# Designing a minibinder against a Bet v I/Major latex protein domain

The surface covered by the binder combines hydrophobic helix faces, strands bearing aromatic and polar side chains, and several loops. It belongs to a Bet v I/Major latex protein domain-containing protein from Mesangiospermae. The binder has 63 residues and makes most of its contacts through two helices. All structures and outcomes here are computational predictions, untested by experiment.

Target sequence: MGVTTYTQEFTCSVAPARMFKALILDSDNLIPKLMPKSIKNVELIHGDGGVGSIKQTNFPEGSHFKYLKNRIDALDVDNCVCKYTTIEGDVIGDKLESISYELKFEASGAGCVCKMTSHYHTKGDFVLKEEEIKAGKDQAVGMYKVVEEYLLANPNVYA

Starting binder: GKSKEEERAELLKDLERFFRNMVEEVREKFENGEISPDEVQVAAIAALQLMAQLSPKLIIIGN

Predicted complex (target, then binder):
């Protein structure tokens, strides 16, 4: 049994409080609307949305993934910090007990730095190496940078 | 049957397609004027975090 921790930071042009509100506080409504072909819905299956609540992300039929259940562990609105734990889903089973996350949004100019920390809680003798986690995350960051570069190159698309 | 290496390669392709589809969907909505630049950034970060939640399956299968 062990815990492997990995942290990544990203910059964006949206202020911390606005990003926190959209991604954390209003995400159940907003995220499925932004990506309906990839995310079917997010259901509040326990609690009122605060600490201790369990939210289930459901994926469209035919997707490789079925669902994720996330428990809200902490909400610090003043400091724009959310902690949550994936307690059930396709990745949770014989090798992984759970994965806990911390998202923190810190001011940087007119935008923010988003700090994304993951804690992988392994079962038994399974050892999760940091370089394996980093390689997968680096690929996702590369694709995010393509989106960011597009936005910077096209600031007047919505004039 | 499939080896662990083949299973991991298939999952990697599926994850890349899943992420690419999210990005393309958001870009299309942005180009069509359906979402704001701020909402694109929100969606991009959401997609990145979602990939962080799903990608550990690659590591599990590879072991």
């Amino acid at each position: 049994m062990g815990v492997t921790t990995y942290t990544q930071e990203f910059t964006c042009s949206v202020a911390p409080a606005r990003m926190f509100k959209a991604l954390i506080l209003d995400s159940d409504n907003l995220i499925p609307k932004l990506m309906p072909k990839s995310i079917k819905n997010v259901e509040l299956i326990h609690g009122d949305g605060g600490v201790g609540s369990i939210k289930q992300t459901n994926f469209p039929e035919g997707s490789h993934f079925k669902y994720l259940k996330n428990r809200i562990d902490a909400l610090d609105v003043d400091n724009c910090v959310c902690k949550y734990t994936t307690i059930e889903g396709d990745v949770i089973g014989d090798k992984l007990e759970s994965i806990s996350y911390e998202l923190k949004f810190e001011a940087s100019g007119a935008g923010c730095v988003c700090k994304m920390t993951s804690h992988y809680h392994t079962k038994g003798d399974f050892v999760l190496k940091e370089e394996e986690i980093k390689a997968g995350k680096d690929q996702a960051v590369g694709m995010y940078k393509v989106v960011e570069e597009y936005l910077l190159a096209n600031p007047n698309v919505y004039a | 049957g499939k080896s662990k290496e083949e299973e991991r390669a298939e999952l990697l392709k599926d994850l890349e397609r899943f992420f690419r589809n999210m990005v393309e969907e958001v870009r299309e909505k942005f180009e069509n004027g359906e979402i704001s630049p701020d909402e694109v950034q929100v969606a991009a970060i959401a997609a990145l975090q979602l990939m962080a939640q799903l990608s550990p399956k690659l590591i599990i299968i590879g072991n």

Each candidate adds binder mutations to the best design so far and is compared with it.

## Candidate 1

With N21Y, I35W and N63A, predicted affinity falls sharply. Originally, N21 in helix 1 grazes target S38, while loop residues I35 and N63 rest on target L34 and F126. Two positions gain bulky rings and the third is trimmed, but the candidate cannot be placed reliably, so the cause is unclear.

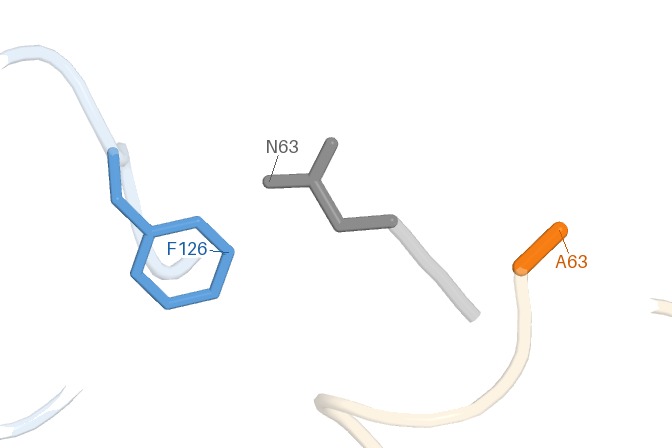
N63A beside target F126, with the candidate overlaid on the earlier pose (old side chain gray, new orange, target blue). In every panel, a dashed line is a polar contact in that particular model; the description keeps to bonds found in a majority of the models.

## Candidate 2

E25L, E31V and Q49H make a far poorer predicted binder. All replace hydrogen-bonding residues: E25 bonds to the backbone of target K37, E31 to target Y150, and Q49 to target Y84. Losing these bonds may matter, though no dependable pose emerges to show it.

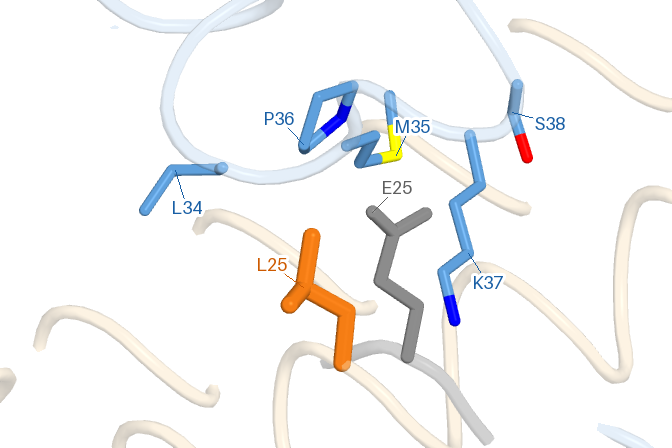
E25L with target L34, M35, P36, K37 and S38.

## Candidate 3

E39A leaves predicted affinity about the same and is not kept. In helix 2, E39 lies against target L34, which alanine hardly reaches. That contact appears dispensable.

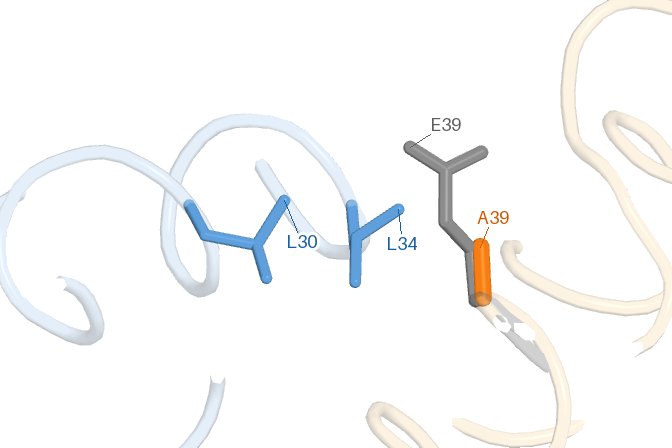
E39A near target L30 and L34.

## Candidate 4

The combination of E16K, F30L and A43M ranks lower. In helix 1, lysine loses the hydrogen bond from E16 to target Q139, while leucine keeps the partners of F30. In helix 2, methionine reaches beyond target L34 to M35, which binder V26 stops touching. The lost bond or local crowding could be responsible.

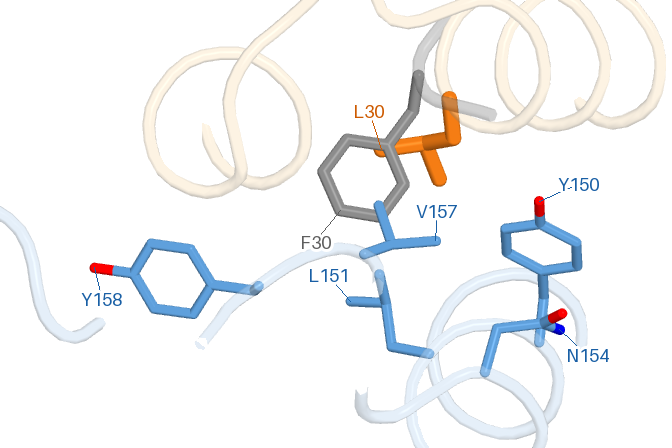
F30L among target Y150, L151, N154, V157 and Y158.

## Candidate 5

R20Y brings no real change in predicted affinity and is set aside. The arginine in helix 1 has no lasting partner, whereas tyrosine lies on target M143. A ring suits methionine, but this extra contact evidently adds little.

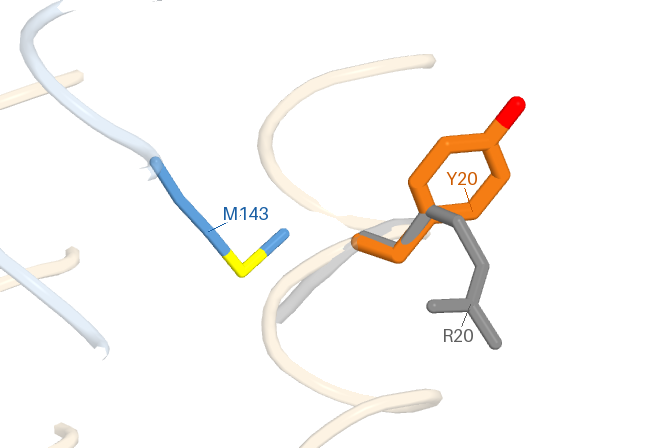
R20Y beside target M143.

## Candidate 6

E25R, G33A and I59V give a predicted loss. Arginine reverses a charge beside target K37, alanine stiffens a loop position with no steady contact, and valine shortens a side chain resting on target L128, E132 and I133. The pose is uncertain, although, as in candidate 2, replacing E25 is a suspect.

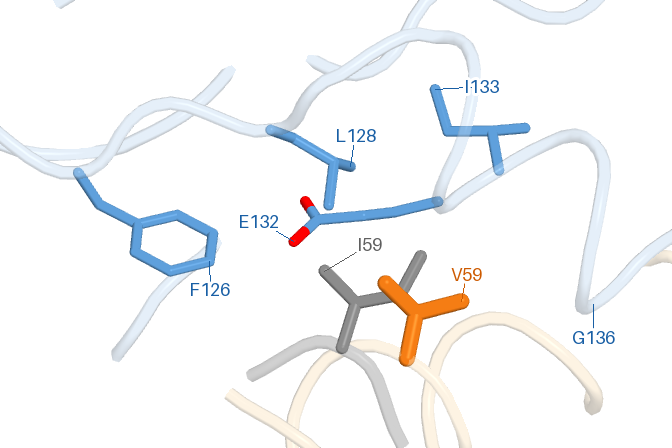
I59V with target F126, L128, E132, I133 and G136.

## Candidate 7

Predicted affinity decreases with D38V, A43F and L50E, all in helix 2. Valine gives up the salt bridge from D38 to target R18, and phenylalanine contacts target M35 instead of L34. Glutamate largely withdraws from target I39 and F59, hydrophobic partners better suited to leucine. Any of these could contribute.

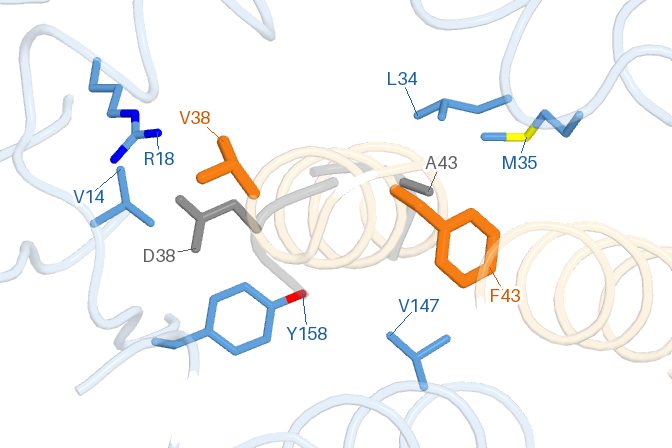
A43F and D38V with target V14, R18, L34, M35 and V147.

## Candidate 8

F30Y, G33P and L48F rank about level and are not adopted. Tyrosine bonds to the backbone of target L151 but leaves Y150 and V157, and the loop proline has no steady partner. Phenylalanine 48 stays on target F10 while trading A140 and V141 for Y144 and E148, suggesting room for different shapes here.

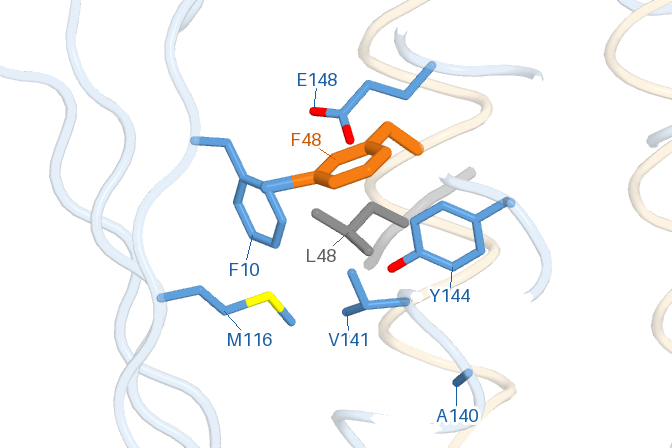
L48F among target F10, A140, V141, Y144 and E148.

## Candidate 9

S36H, L54A and I59M yield a poorer predicted binder. The loop histidine loses a marginal contact with target Y158. In helix 2, alanine keeps target F65 but no longer reaches F59 or L68, and methionine loses target L128. Thinner hydrophobic packing is a plausible cause.

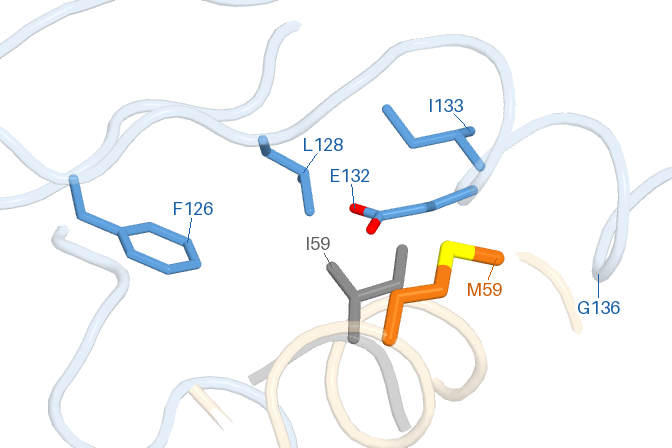
I59M with target F126, L128, E132, I133 and G136.

## Candidate 10

With P37R, predicted affinity rises, making this the best design so far. At the start of helix 2, proline rests on target Y158, whereas arginine meets P155. Binder V23 and V26 now touch target L151 as F30 leaves it, and binder L15 reaches target M143. Arginine forms no salt bridge, so the benefit may come from how the helices settle.

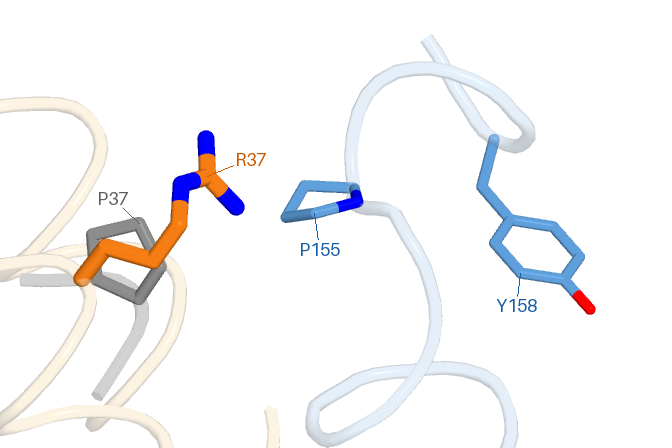
P37R near target P155 and Y158.

## Candidate 11

L48Q, A52D and I60E, all in helix 2, leave predicted affinity essentially unchanged and are not kept. Glutamine holds target F10 but loses Y144 and V147, and aspartate adds a salt bridge to target K137. Where I60 touches target L96 and F126, glutamate bonds to the backbone from G93 to L96. The new bonds may be offset by lost packing or the cost of burying charge.

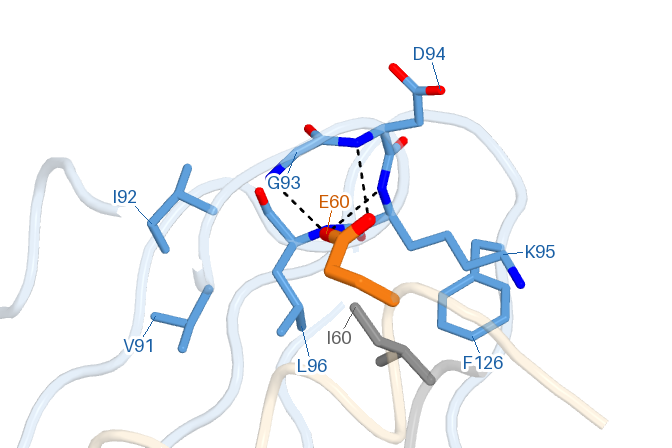
I60E beside target V91 through L96 and F126.

## Candidate 12

Q53E, S55R and G62Q produce a predicted gain and are carried forward. In helix 2, glutamate keeps the hydrogen bond to target Y84 but loses the one to N70. Unlike the short serine, arginine reaches target G136 and bonds to Q139. Glutamine gives a previously unengaged tail position contacts with target F126, K129 and E132, plus a bond to the V127 backbone. The longer side chains may help, though their effects cannot be separated.

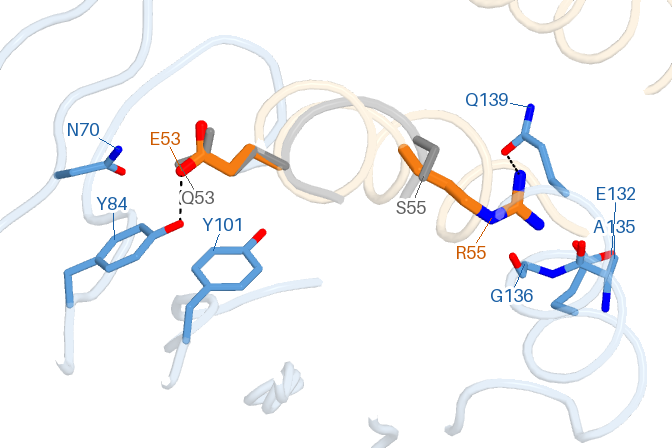
Q53E and S55R with target N70, Y84, Y101, G136 and Q139.

## Candidate 13

Predicted affinity falls steeply with R37F, Q41D and I45L, all in helix 2. Phenylalanine settles on target L152, where arginine only skims nearby residues, and leucine exchanges target C12 for F10. Aspartate preserves the bonds to target S13 but brings negative charge near E148. Repulsion is a reasonable, unproven explanation.

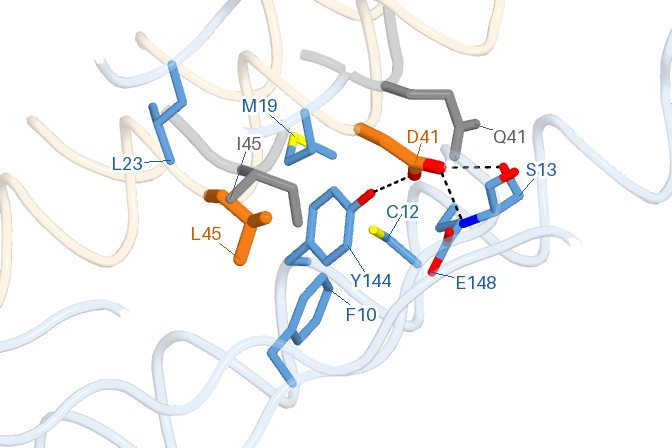
I45L and Q41D with target F10, C12, S13, M19, L23 and E148.

## Candidate 14

R37W, K57R and N63Q rank lower. Tryptophan covers target L151, L152 and P155, and arginine adds target F65 to the V91 contact. Glutamine trades a backbone bond with target K129 for a bond to E132, which loses its salt bridge to binder R8. The richer packing does not explain the predicted loss, but both candidates with an aromatic residue 37 fare poorly.

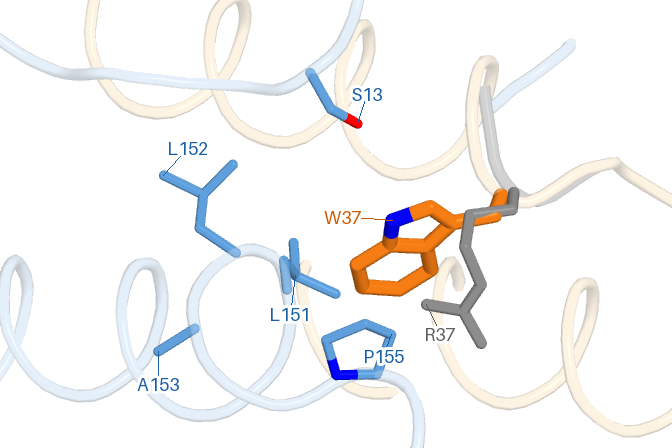
R37W with target S13, L151, L152, A153 and P155.

## Candidate 15

Q49M makes little difference to predicted affinity and is dropped. Methionine gives up the hydrogen bond to target Y84, keeps L103 and M116, and adds L23. Packing seems able to replace the bond in this mostly hydrophobic site.

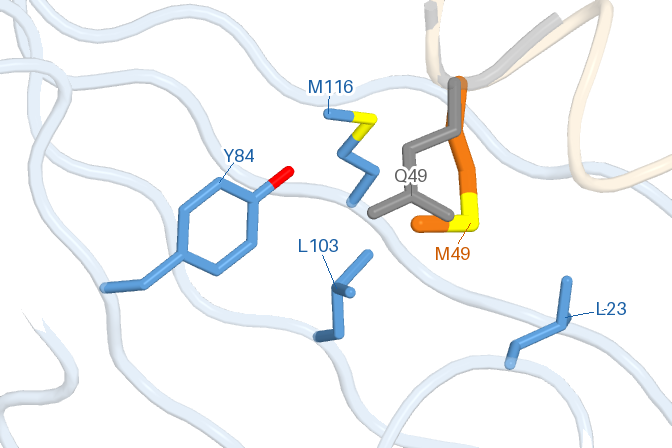
Q49M among target L23, Y84, L103 and M116.

## Candidate 16

For E53Q, R55Y and K57A, predicted affinity decreases. Glutamine bonds to target N70 and T86 instead of Y84. Tyrosine stays on target G136 but loses the bond to Q139, and alanine pulls away from target V91. Partly undoing candidate 12 hints that E53, R55 or both are useful.

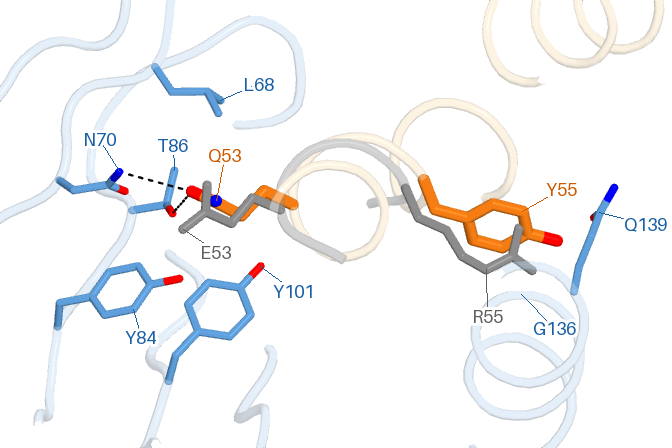
E53Q and R55Y with target N70, Y84, T86, G136 and Q139.

## Candidate 17

V42I, L48Q and I60E give a better predicted binder, which becomes the best design so far. Isoleucine keeps target M19 and A22 but leaves L23 and L34. Glutamine retains target F10 and V147, exchanging M143 and Y144 for L152. Glutamate adds bonds to the target backbone from G93 to L96, whose amide groups suit a carboxylate. L48Q and I60E also appear in the neutral candidate 11, so the difference could reflect V42I, the absence of A52D, or the mutations inherited from candidate 12.

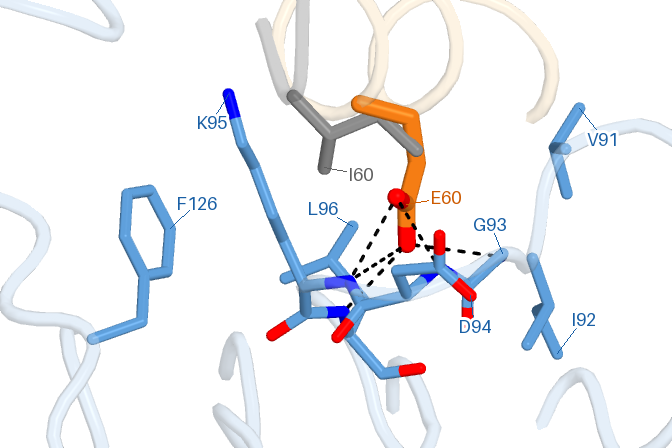
I60E against target V91 through L96 and F126.

## Candidate 18

I45V, Q49M and K57A hold predicted affinity roughly steady and are not retained. Valine keeps target C12, M19 and L23, swapping C114 and L152 for F10. Methionine again trades the bond to target Y84 for packing, while alanine loses a bond to the target D90 backbone. This tolerance makes K57A a less likely culprit in candidate 16.

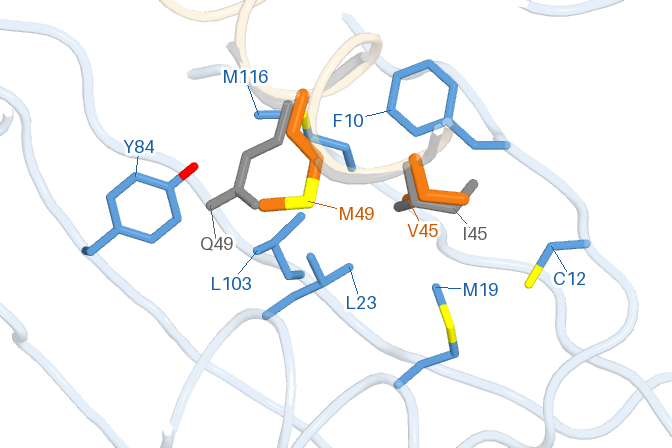
I45V and Q49M with target F10, C12, M19, L23, Y84, L103 and M116.

## Candidate 19

L11Y, E39D and Q41N rank about the same, so the best design so far stands. Tyrosine in helix 1 keeps target F65 but loses H64, and aspartate still touches target L34. Asparagine bonds to target S13 without the backbone bonds that glutamine makes. A shorter residue 41 thus seems acceptable, consistent with charge being a problem in candidate 13.

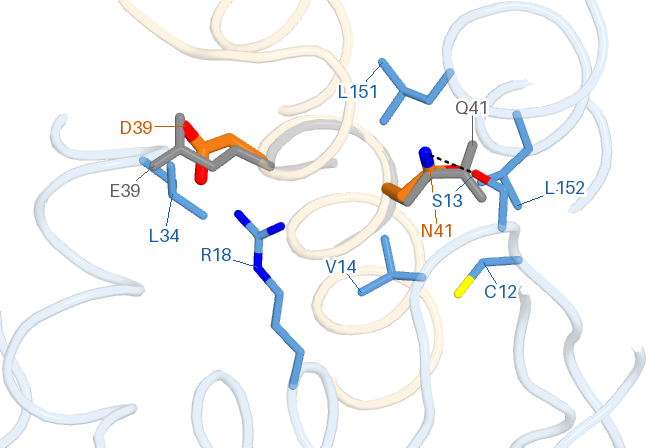
Q41N and E39D with target C12, S13, V14, R18, L34 and L151.

## What the target favors

Candidate 17 is the overall best, with a confidently modelled interface and predicted affinity far above the start. It carries P37R, V42I, L48Q, Q53E, S55R, I60E and G62Q, of which only P37R is tested alone.

Final binder: GKSKEEERAELLKDLERFFRNMVEEVREKFENGEISRDEVQIAAIAAQQLMAELRPKLIEIQN

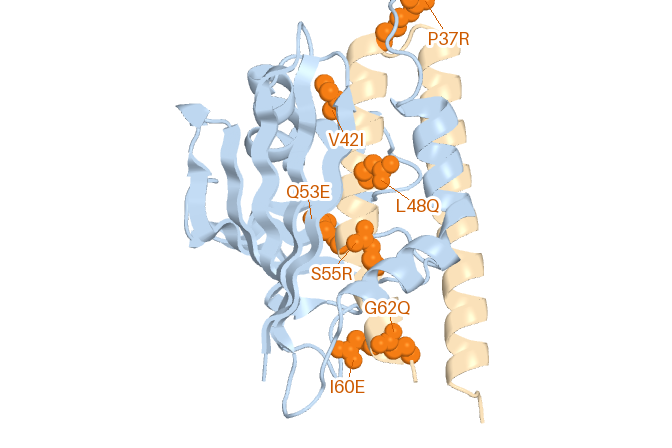
The final complex, with the target pale blue, the binder pale orange and changed side chains as orange spheres.

The predictions favor hydrophobic side chains along both binder helices. L15, F18, F19, M22, V23 and V26 cover target M35, F59, F65, M143 and L151. I42 and I45 meet target M19, L50 and L54 meet the F59 and F65 patch, and I59 meets target L128.

Polar binder residues are favored where they have partners: E25 at target K37 and S38, D38 at target R18, a neutral amide at position 41 by target S13, E53 at target N70 and Y84, and E60 at the target's G93 to L96 backbone. Arginine is preferred at binder positions 37 and 55, with R55 finally bonding to target Q8 and Y144. Positions 20, 39, 48 and 49 tolerate variety.

The predictions argue against replacing binder E25, putting aromatics at 37, negative charge at 41 or 50, bulk at 43, or smaller residues at 54 and 59. These warnings come from combined mutations, so each remains tentative.